Biochemist: The binder covers a surface of helix, strand and neighbouring loops on a DUF3095 family protein from Mesorhizobium.

The target sequence is: MLLALDDAISTAVLAGRGADAEIFGVIDLTSKNEAGIGAITLGRAIQFVANASVLGYDVRGAMVLYGEPGTPSLRVWDCEHLWAQYGGALLQP

The starting minibinder, 67 residues long, is: NHHSNAGGWLTLEDIYDRIVEQIEITEENIKDTKSKKSLKEYQKKLATLLQIKIDLAQIIKEIRARQ

Structure prediction before any mutation:
Amino acid sequence: MLLALDDAISTAVLAGRGADAEIFGVIDLTSKNEAGIGAITLGRAIQFVANASVLGYDVRGAMVLYGEPGTPSLRVWDCEHLWAQYGGALLQP
Amino acid sequence: NHHSNAGGWLTLEDIYDRIVEQIEITEENIKDTKSKKSLKEYQKKLATLLQIKIDLAQIIKEIRARQ
Repeated sequence: MLLALDDAISTAVLAGRGADAEIFGVIDLTSKNEAGIGAITLGRAIQFVANASVLGYDVRGAMVLYGEPGTPSLRVWDCEHLWAQYGGALLQP
Repeated sequence: NHHSNAGGWLTLEDIYDRIVEQIEITEENIKDTKSKKSLKEYQKKLATLLQIKIDLAQIIKEIRARQ
């Protein structure tokens, strides 16, 4: 059995939606450059990664870093799931 | 170990500018398309872009107000 996202992780992410996060490994499809995004909340990082294709970014290799050191990063699939599950609630203070 | 971004760091303002650019492109595609399927796809994309633009505009406004 393979679960991409645990209920405990989902709950912790929602609770921590306003905390600092970083995104690594974003590819700008226009420039082909790899870039990161800092100074962003966890909720907004999830929104960005889940919707990145309409913005012209390739996030297949991206990671969202949050929480204490050692916390597993969120990948595209995780962000798509969280965005589908919570939507705009991730953006609320 | 460590994660790196070889090309640098995007700001929220960089992302906002990309959204504005994508909205303009999408609006032009809507005007130019003759396919009902493509029109529907462009309209969905536009709605998504507009919502993200609204969401980011609020945070950018708050950041500027704190200076």

How do they fit together?

Structural biologist: Every structure and effect on binding here is a computational prediction, with nothing measured. The binder's opening loop hydrogen-bonds to the target strand around G36. Its first helix lies over target I37, F48 and L55, and its second runs past target V54, N51, Q47 and R44.

Biochemist: Does I to Q at position 63 make it a better binder?

Structural biologist: No, it is predicted to be a worse one. Binder I63, in the second helix, has no stable target contact. Glutamine only grazes target A39, while binder L12 loses its packing against target I40, which may explain the cost. The starting sequence remains the working design.

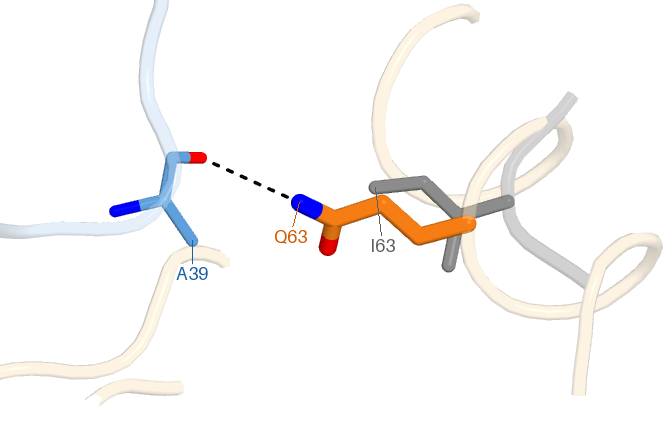
I to Q at position 63 near target A39, with the old side chain gray, the new one orange and target residues blue. The close-ups each come from a single predicted structure, whose polar contacts are dashed; the discussion ignores those that don't recur across predictions.

Biochemist: My colleague thinks the mutant with I to A at position 59 binds more poorly. Is that so?

Structural biologist: No, it is predicted to bind far more strongly. Both side chains rest against target R44 from the second helix, but with alanine, binder E62 gains a salt bridge to that arginine. The smaller residue plausibly leaves room for the charges to pair. This becomes the working design.

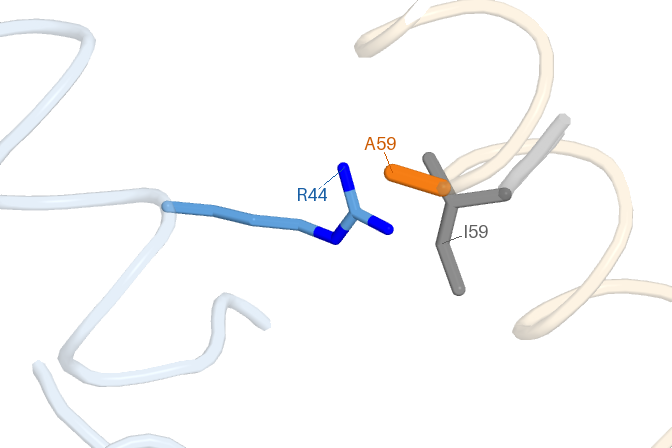
I to A at position 59, beside target R44.

Biochemist: Is S to N at position 4 an upgrade or a downgrade?

Structural biologist: Neither; the prediction is a sideways move. This loop serine only brushes target F24 and E34, and asparagine just brushes E34, so little seems to be at stake. S4 stays.

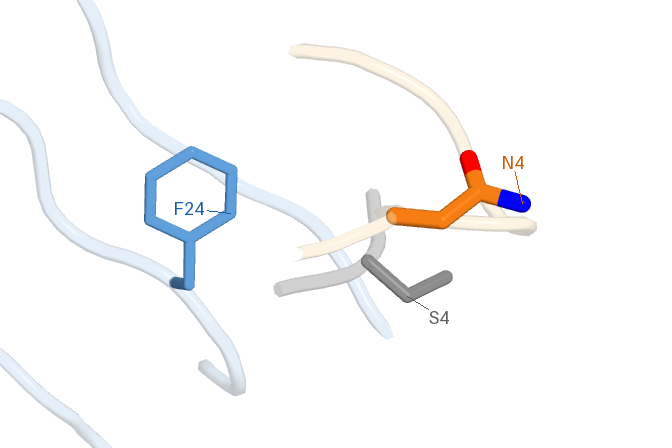
S to N at position 4, with target F24.

Biochemist: Take D to I at position 55, Q to N at 58 and A to V at 59. Together they would impair recognition. True?

Structural biologist: True, the predicted impairment is severe, and the mutant cannot be placed reliably. In the working design, binder D55 hydrogen-bonds with target R44 and Q47, while binder Q58 skims R44 and A59 sits against it. Losing a polar partner or crowding the arginine could hurt, but these effects are not separated. None is kept.

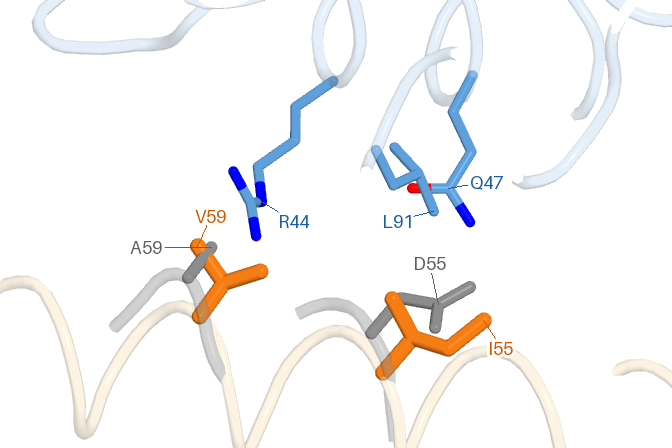
D to I at position 55 and A to V at 59, with target R44, Q47 and L91.

Biochemist: What happens to engagement with R to I at position 18, Q to Y at 22 and K to M at 45?

Structural biologist: It is predicted to be far weaker, with no dependable bound arrangement. Binder R18 normally forms a salt bridge with target D28, while Q22 and K45 lean on target L55 and V54, respectively. Isoleucine cannot pair with a charge, a plausible contributor, though the other mutations may share the blame. The set is dropped.

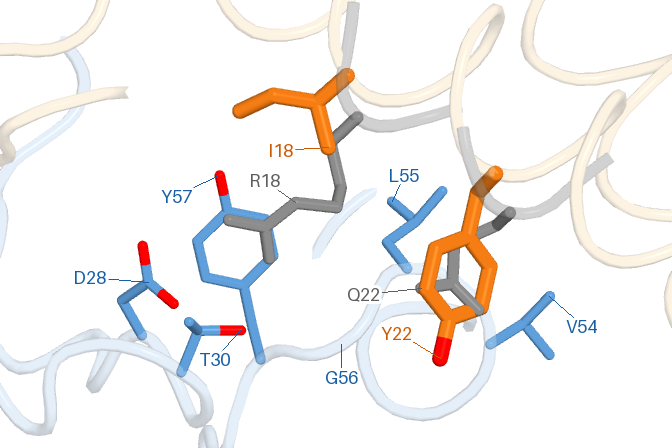
R to I at position 18 and Q to Y at 22, with target D28, V54, L55 and Y57.

Biochemist: With I to V at position 15, is binding increased, decreased or unchanged?

Structural biologist: Essentially unchanged, as modelled. This first-helix isoleucine touches target I37 and F48. The shorter valine keeps only F48, which apparently suffices. The working design retains I15.

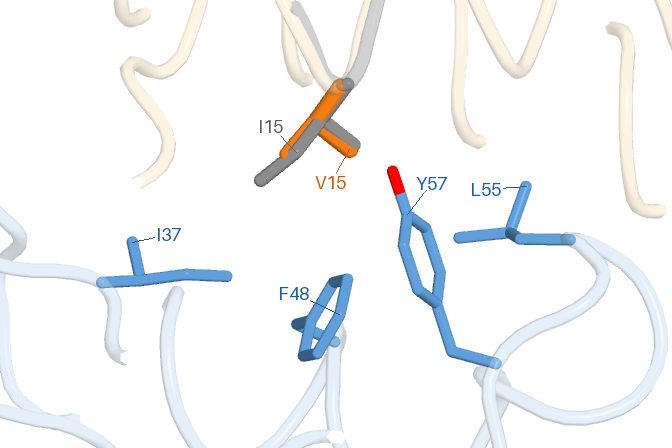
I to V at position 15, among target I37, F48, L55 and Y57.

Biochemist: Does G to W at position 8 make a better binder?

Structural biologist: No, a worse one in the prediction. The loop glycine makes a backbone hydrogen bond with target G36. Tryptophan lies against target A35 but loses that bond, and the new packing seems a poor substitute for pairing with the strand. G8 stays.

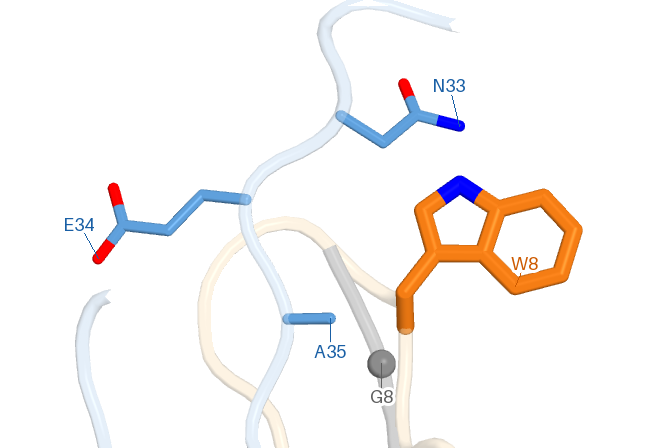
G to W at position 8, near target N33, E34 and A35.

Biochemist: Consider G to H at position 8, W to V at 9 and R to M at 18. My colleague expects poorer binding. Do you?

Structural biologist: Yes, predicted binding is far poorer. Binder H8 keeps the backbone bond to target G36. However, W9 spreads over target F24 and G36 through G38, whereas valine hardly reaches G36. Binder M18 keeps target Y57 but loses L55 and the D28 salt bridge. Either mutation's losses could matter, even though binder I52 picks up target L55. Nothing carries forward.

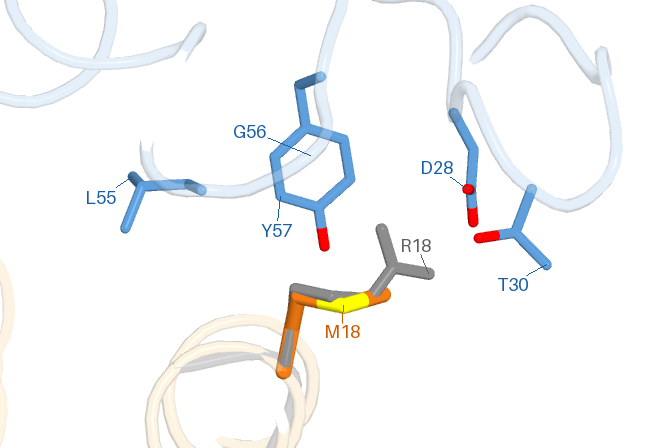
R to M at position 18, with target D28, L55 and Y57.

Biochemist: Is L to F at position 56 an upgrade or a downgrade?

Structural biologist: A predicted upgrade. Leucine here in the second helix makes no lasting target contact, while phenylalanine reaches target F48. Bringing aromatic rings together can bury nonpolar surface, which probably outweighs binder L49 losing touch with target V54. F56 joins A59 in the working design.

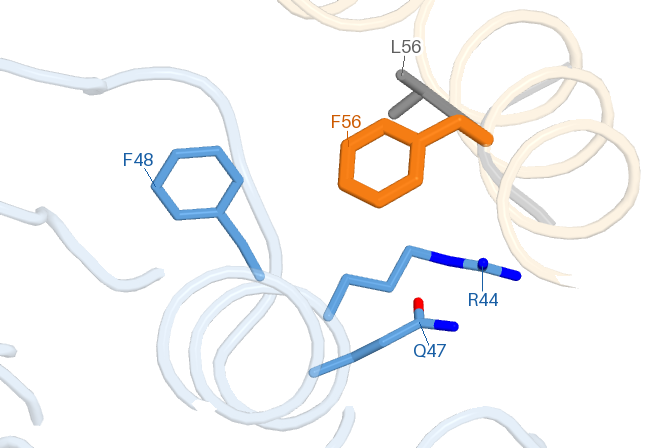
L to F at position 56, with target R44, Q47 and F48.

Biochemist: Combining H to N at position 3, L to F at 12 and I to T at 19 would impair recognition. True?

Structural biologist: Not true; computed recognition stays steady. Neither residue at binder position 3 holds the target, F12 meets target I40 as leucine does, and T19 still meets target L55. Elsewhere, binder T48 and L49 gain target N51 and V54, while binder F56 loses target F48 and R66 loses a salt bridge to target D20. These shifts may cancel. The set is not adopted.

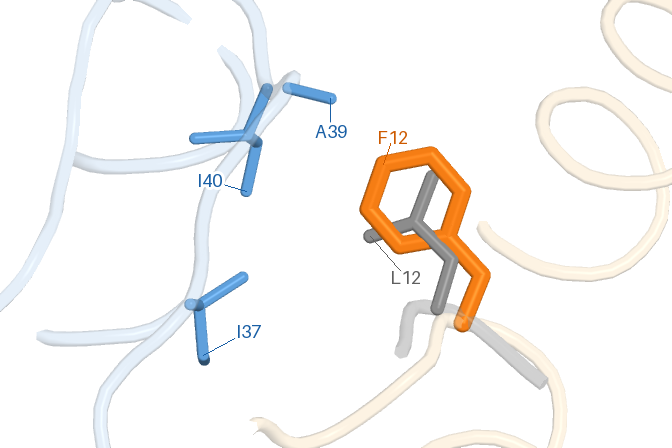
L to F at position 12, near target I37, A39 and I40.

Biochemist: Predict the consequence of N to I at position 5, L to S at 10 and L to D at 12.

Structural biologist: Much weaker engagement is expected, and no trustworthy placement emerges. Binder N5 has no persistent contact in the working design, but L10 nestles among target A35, I37 and Y57, and L12 covers target I40. Serine and charged aspartate probably suit that greasy patch poorly, although neither is examined alone. The working design stands.

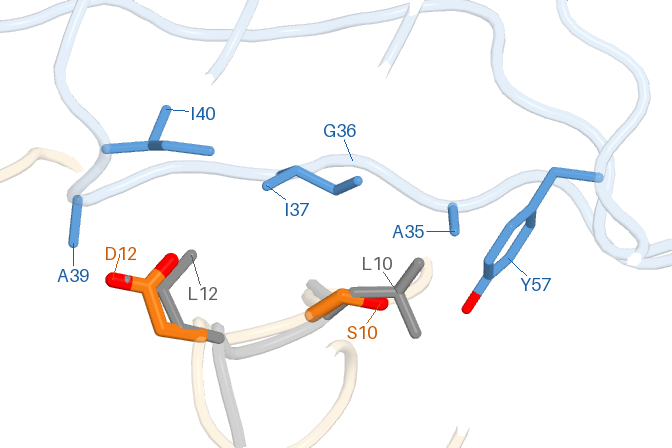
L to S at position 10 and L to D at 12, with target A35, I37, I40 and Y57.

Biochemist: How would you classify binding with H to L at position 3, L to I at 10 and D to M at 55?

Structural biologist: Greatly decreased, by prediction. Binder L3 adds only a glancing touch on target E34, and I10 preserves leucine's contacts. M55 reaches target W83 but gives up aspartate's hydrogen bond to target Q47. Binder E62 and R66 lose their salt bridges, and I15 loses target I37. New packing by binder L49 and F56 apparently cannot compensate. The lost polar contacts are suspects, but no single mutation can be blamed, and all are dropped.

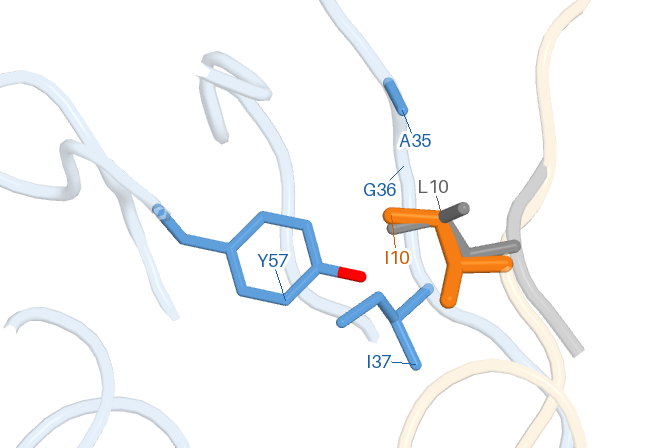
L to I at position 10, among target A35, G36, I37 and Y57.

Biochemist: Does N to Y at position 5 improve the binder?

Structural biologist: No, it is predicted to be no different. Unlike asparagine, tyrosine hydrogen-bonds to the backbone of target G25 and lies along target E34, A35 and G36. The contacts don't explain the lack of benefit. N5 stays.

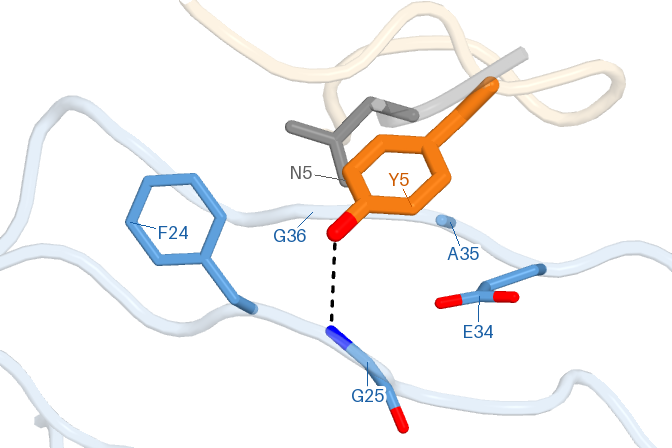
N to Y at position 5, with target G25, E34, A35 and G36.

Biochemist: Is the mutant with D to E at position 32, I to L at 52 and I to A at 63 an upgrade or a downgrade?

Structural biologist: An upgrade, as computed. Binder I52 touches target N51, whereas leucine, branching farther from the backbone, also reaches target Q47 and L55. Binder L49 regains target V54. Position 32 stays off the interface, and 63 gives up a faint touch on target A39. Leucine's fit is the likeliest explanation, though it is not isolated. All three enter the working design.

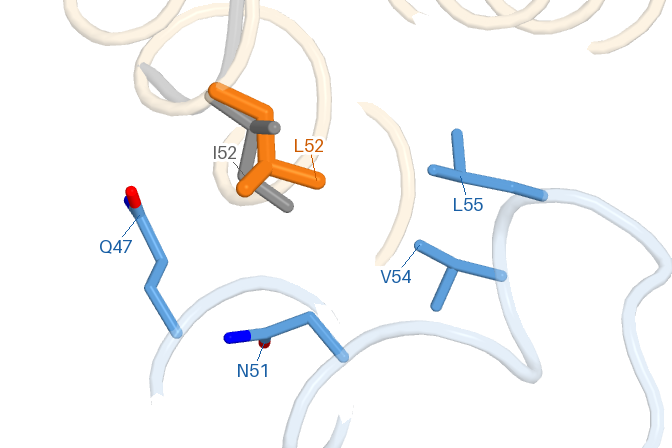
I to L at position 52, with target Q47, N51, V54 and L55.

Biochemist: Does G to Y at position 8 weaken binding, as my colleague suspects?

Structural biologist: No, modelled binding is comparable. Tyrosine rests on target N33 and A35 while preserving glycine's backbone bond to target G36. So a large ring can fit, and tryptophan's trouble more likely lies in losing that bond. G8 is retained.

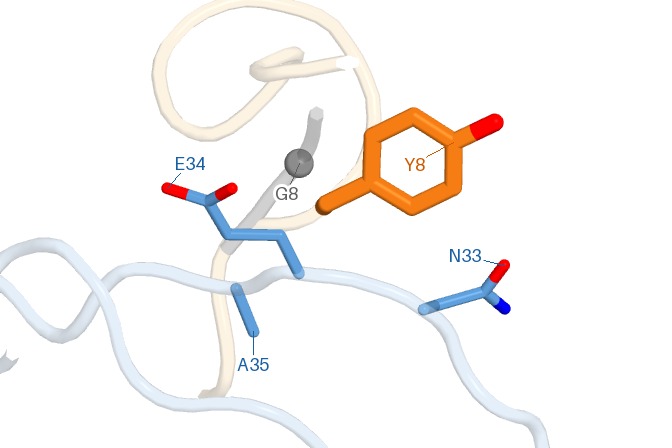
G to Y at position 8, near target N33, E34 and A35.

Biochemist: K to A at position 44, I to K at 54 and A to Q at 63 would together impair recognition. True?

Structural biologist: Not true; predicted recognition holds level. Binder positions 44 and 54 have no regular target contact either way. Unlike alanine, Q63 hydrogen-bonds to the backbone of target A39. This time binder L12 keeps target I40, so glutamine's earlier cost may depend on its surroundings. The working design is unchanged.

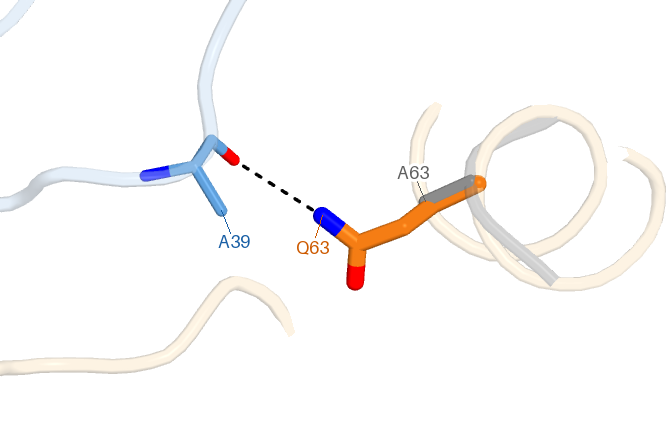
A to Q at position 63, near target A39.

Biochemist: What do you expect from Q to M at position 22, E to K at 28 and E to D at 41?

Structural biologist: No real change in engagement is predicted. Methionine lies against target L55 much as the similarly sized glutamine does, and binder positions 28 and 41 remain without a settled target partner. These are not carried forward.

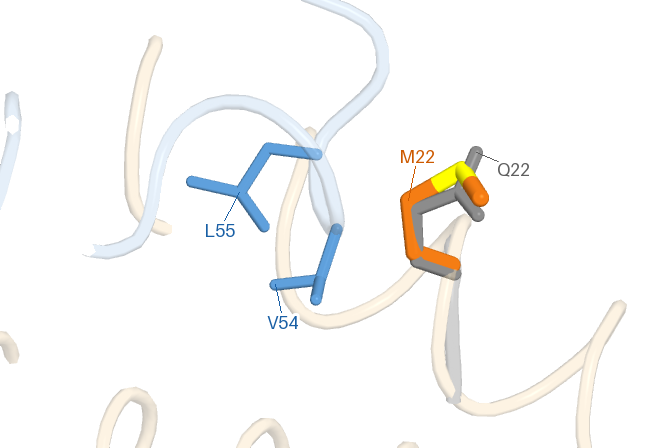
Q to M at position 22, beside target V54 and L55.

Biochemist: With L to F at position 52, is binding increased, decreased or unchanged?

Structural biologist: Decreased, in the prediction. Phenylalanine keeps target Q47, N51 and L55 and adds V54, but binder L49 loses V54, and binder D55 no longer presses against Q47. The ring probably crowds its neighbours. L52 stays.

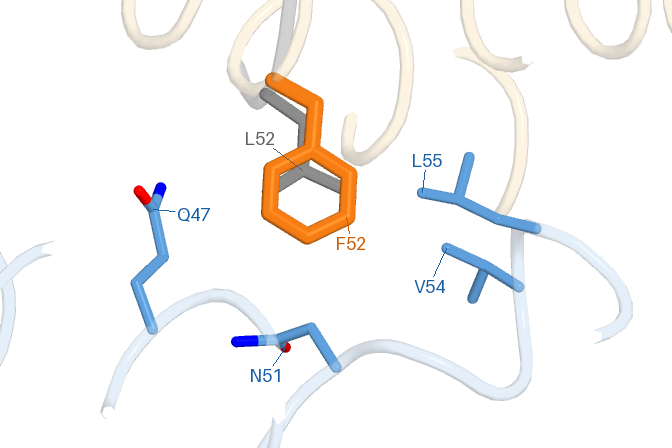
L to F at position 52, with target Q47, N51, V54 and L55.

Biochemist: Which design comes out best overall?

Structural biologist: The one with D to E at position 32, I to L at 52, L to F at 56, and I to A at both 59 and 63. It is predicted to bind far better than the start, with a confidently modelled interface.

Its sequence is: NHHSNAGGWLTLEDIYDRIVEQIEITEENIKETKSKKSLKEYQKKLATLLQLKIDFAQAIKEARARQ

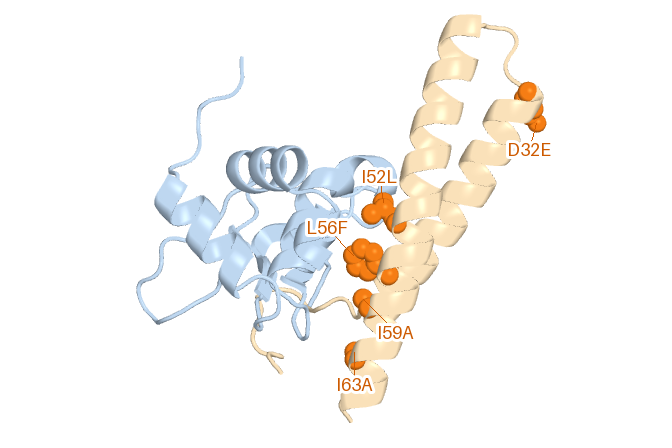
The whole final complex, with the target pale blue, the binder pale orange and side chains that differ from the start as orange spheres.

Biochemist: So what does this target want from a binder?

Structural biologist: The predictions favor backbone pairing with its strand, and fitted nonpolar packing bordered by salt bridges. Binder positions 8 and 10 hydrogen-bond to target G36, with W9 alongside. Hydrophobic residues at binder 10, 12 and 15 cover target I37, I40, F48 and Y57. In the second helix, the clearest preferences are small alanine at 59 beside target R44 and aromatic phenylalanine at 56 against target F48, with leucine the apparent best fit at 52.

They also favor keeping binder R18, E62 and R66 opposite target D28, R44 and D20, respectively, and binder D55 bonded to target Q47. Mutants that strip away R18, D55 or W9, or make 10 and 12 polar, fare badly, though that evidence comes from combined mutations. Above all, the predictions discourage bulk that costs another interaction, as with tryptophan at 8, phenylalanine at 52 or isoleucine at 59.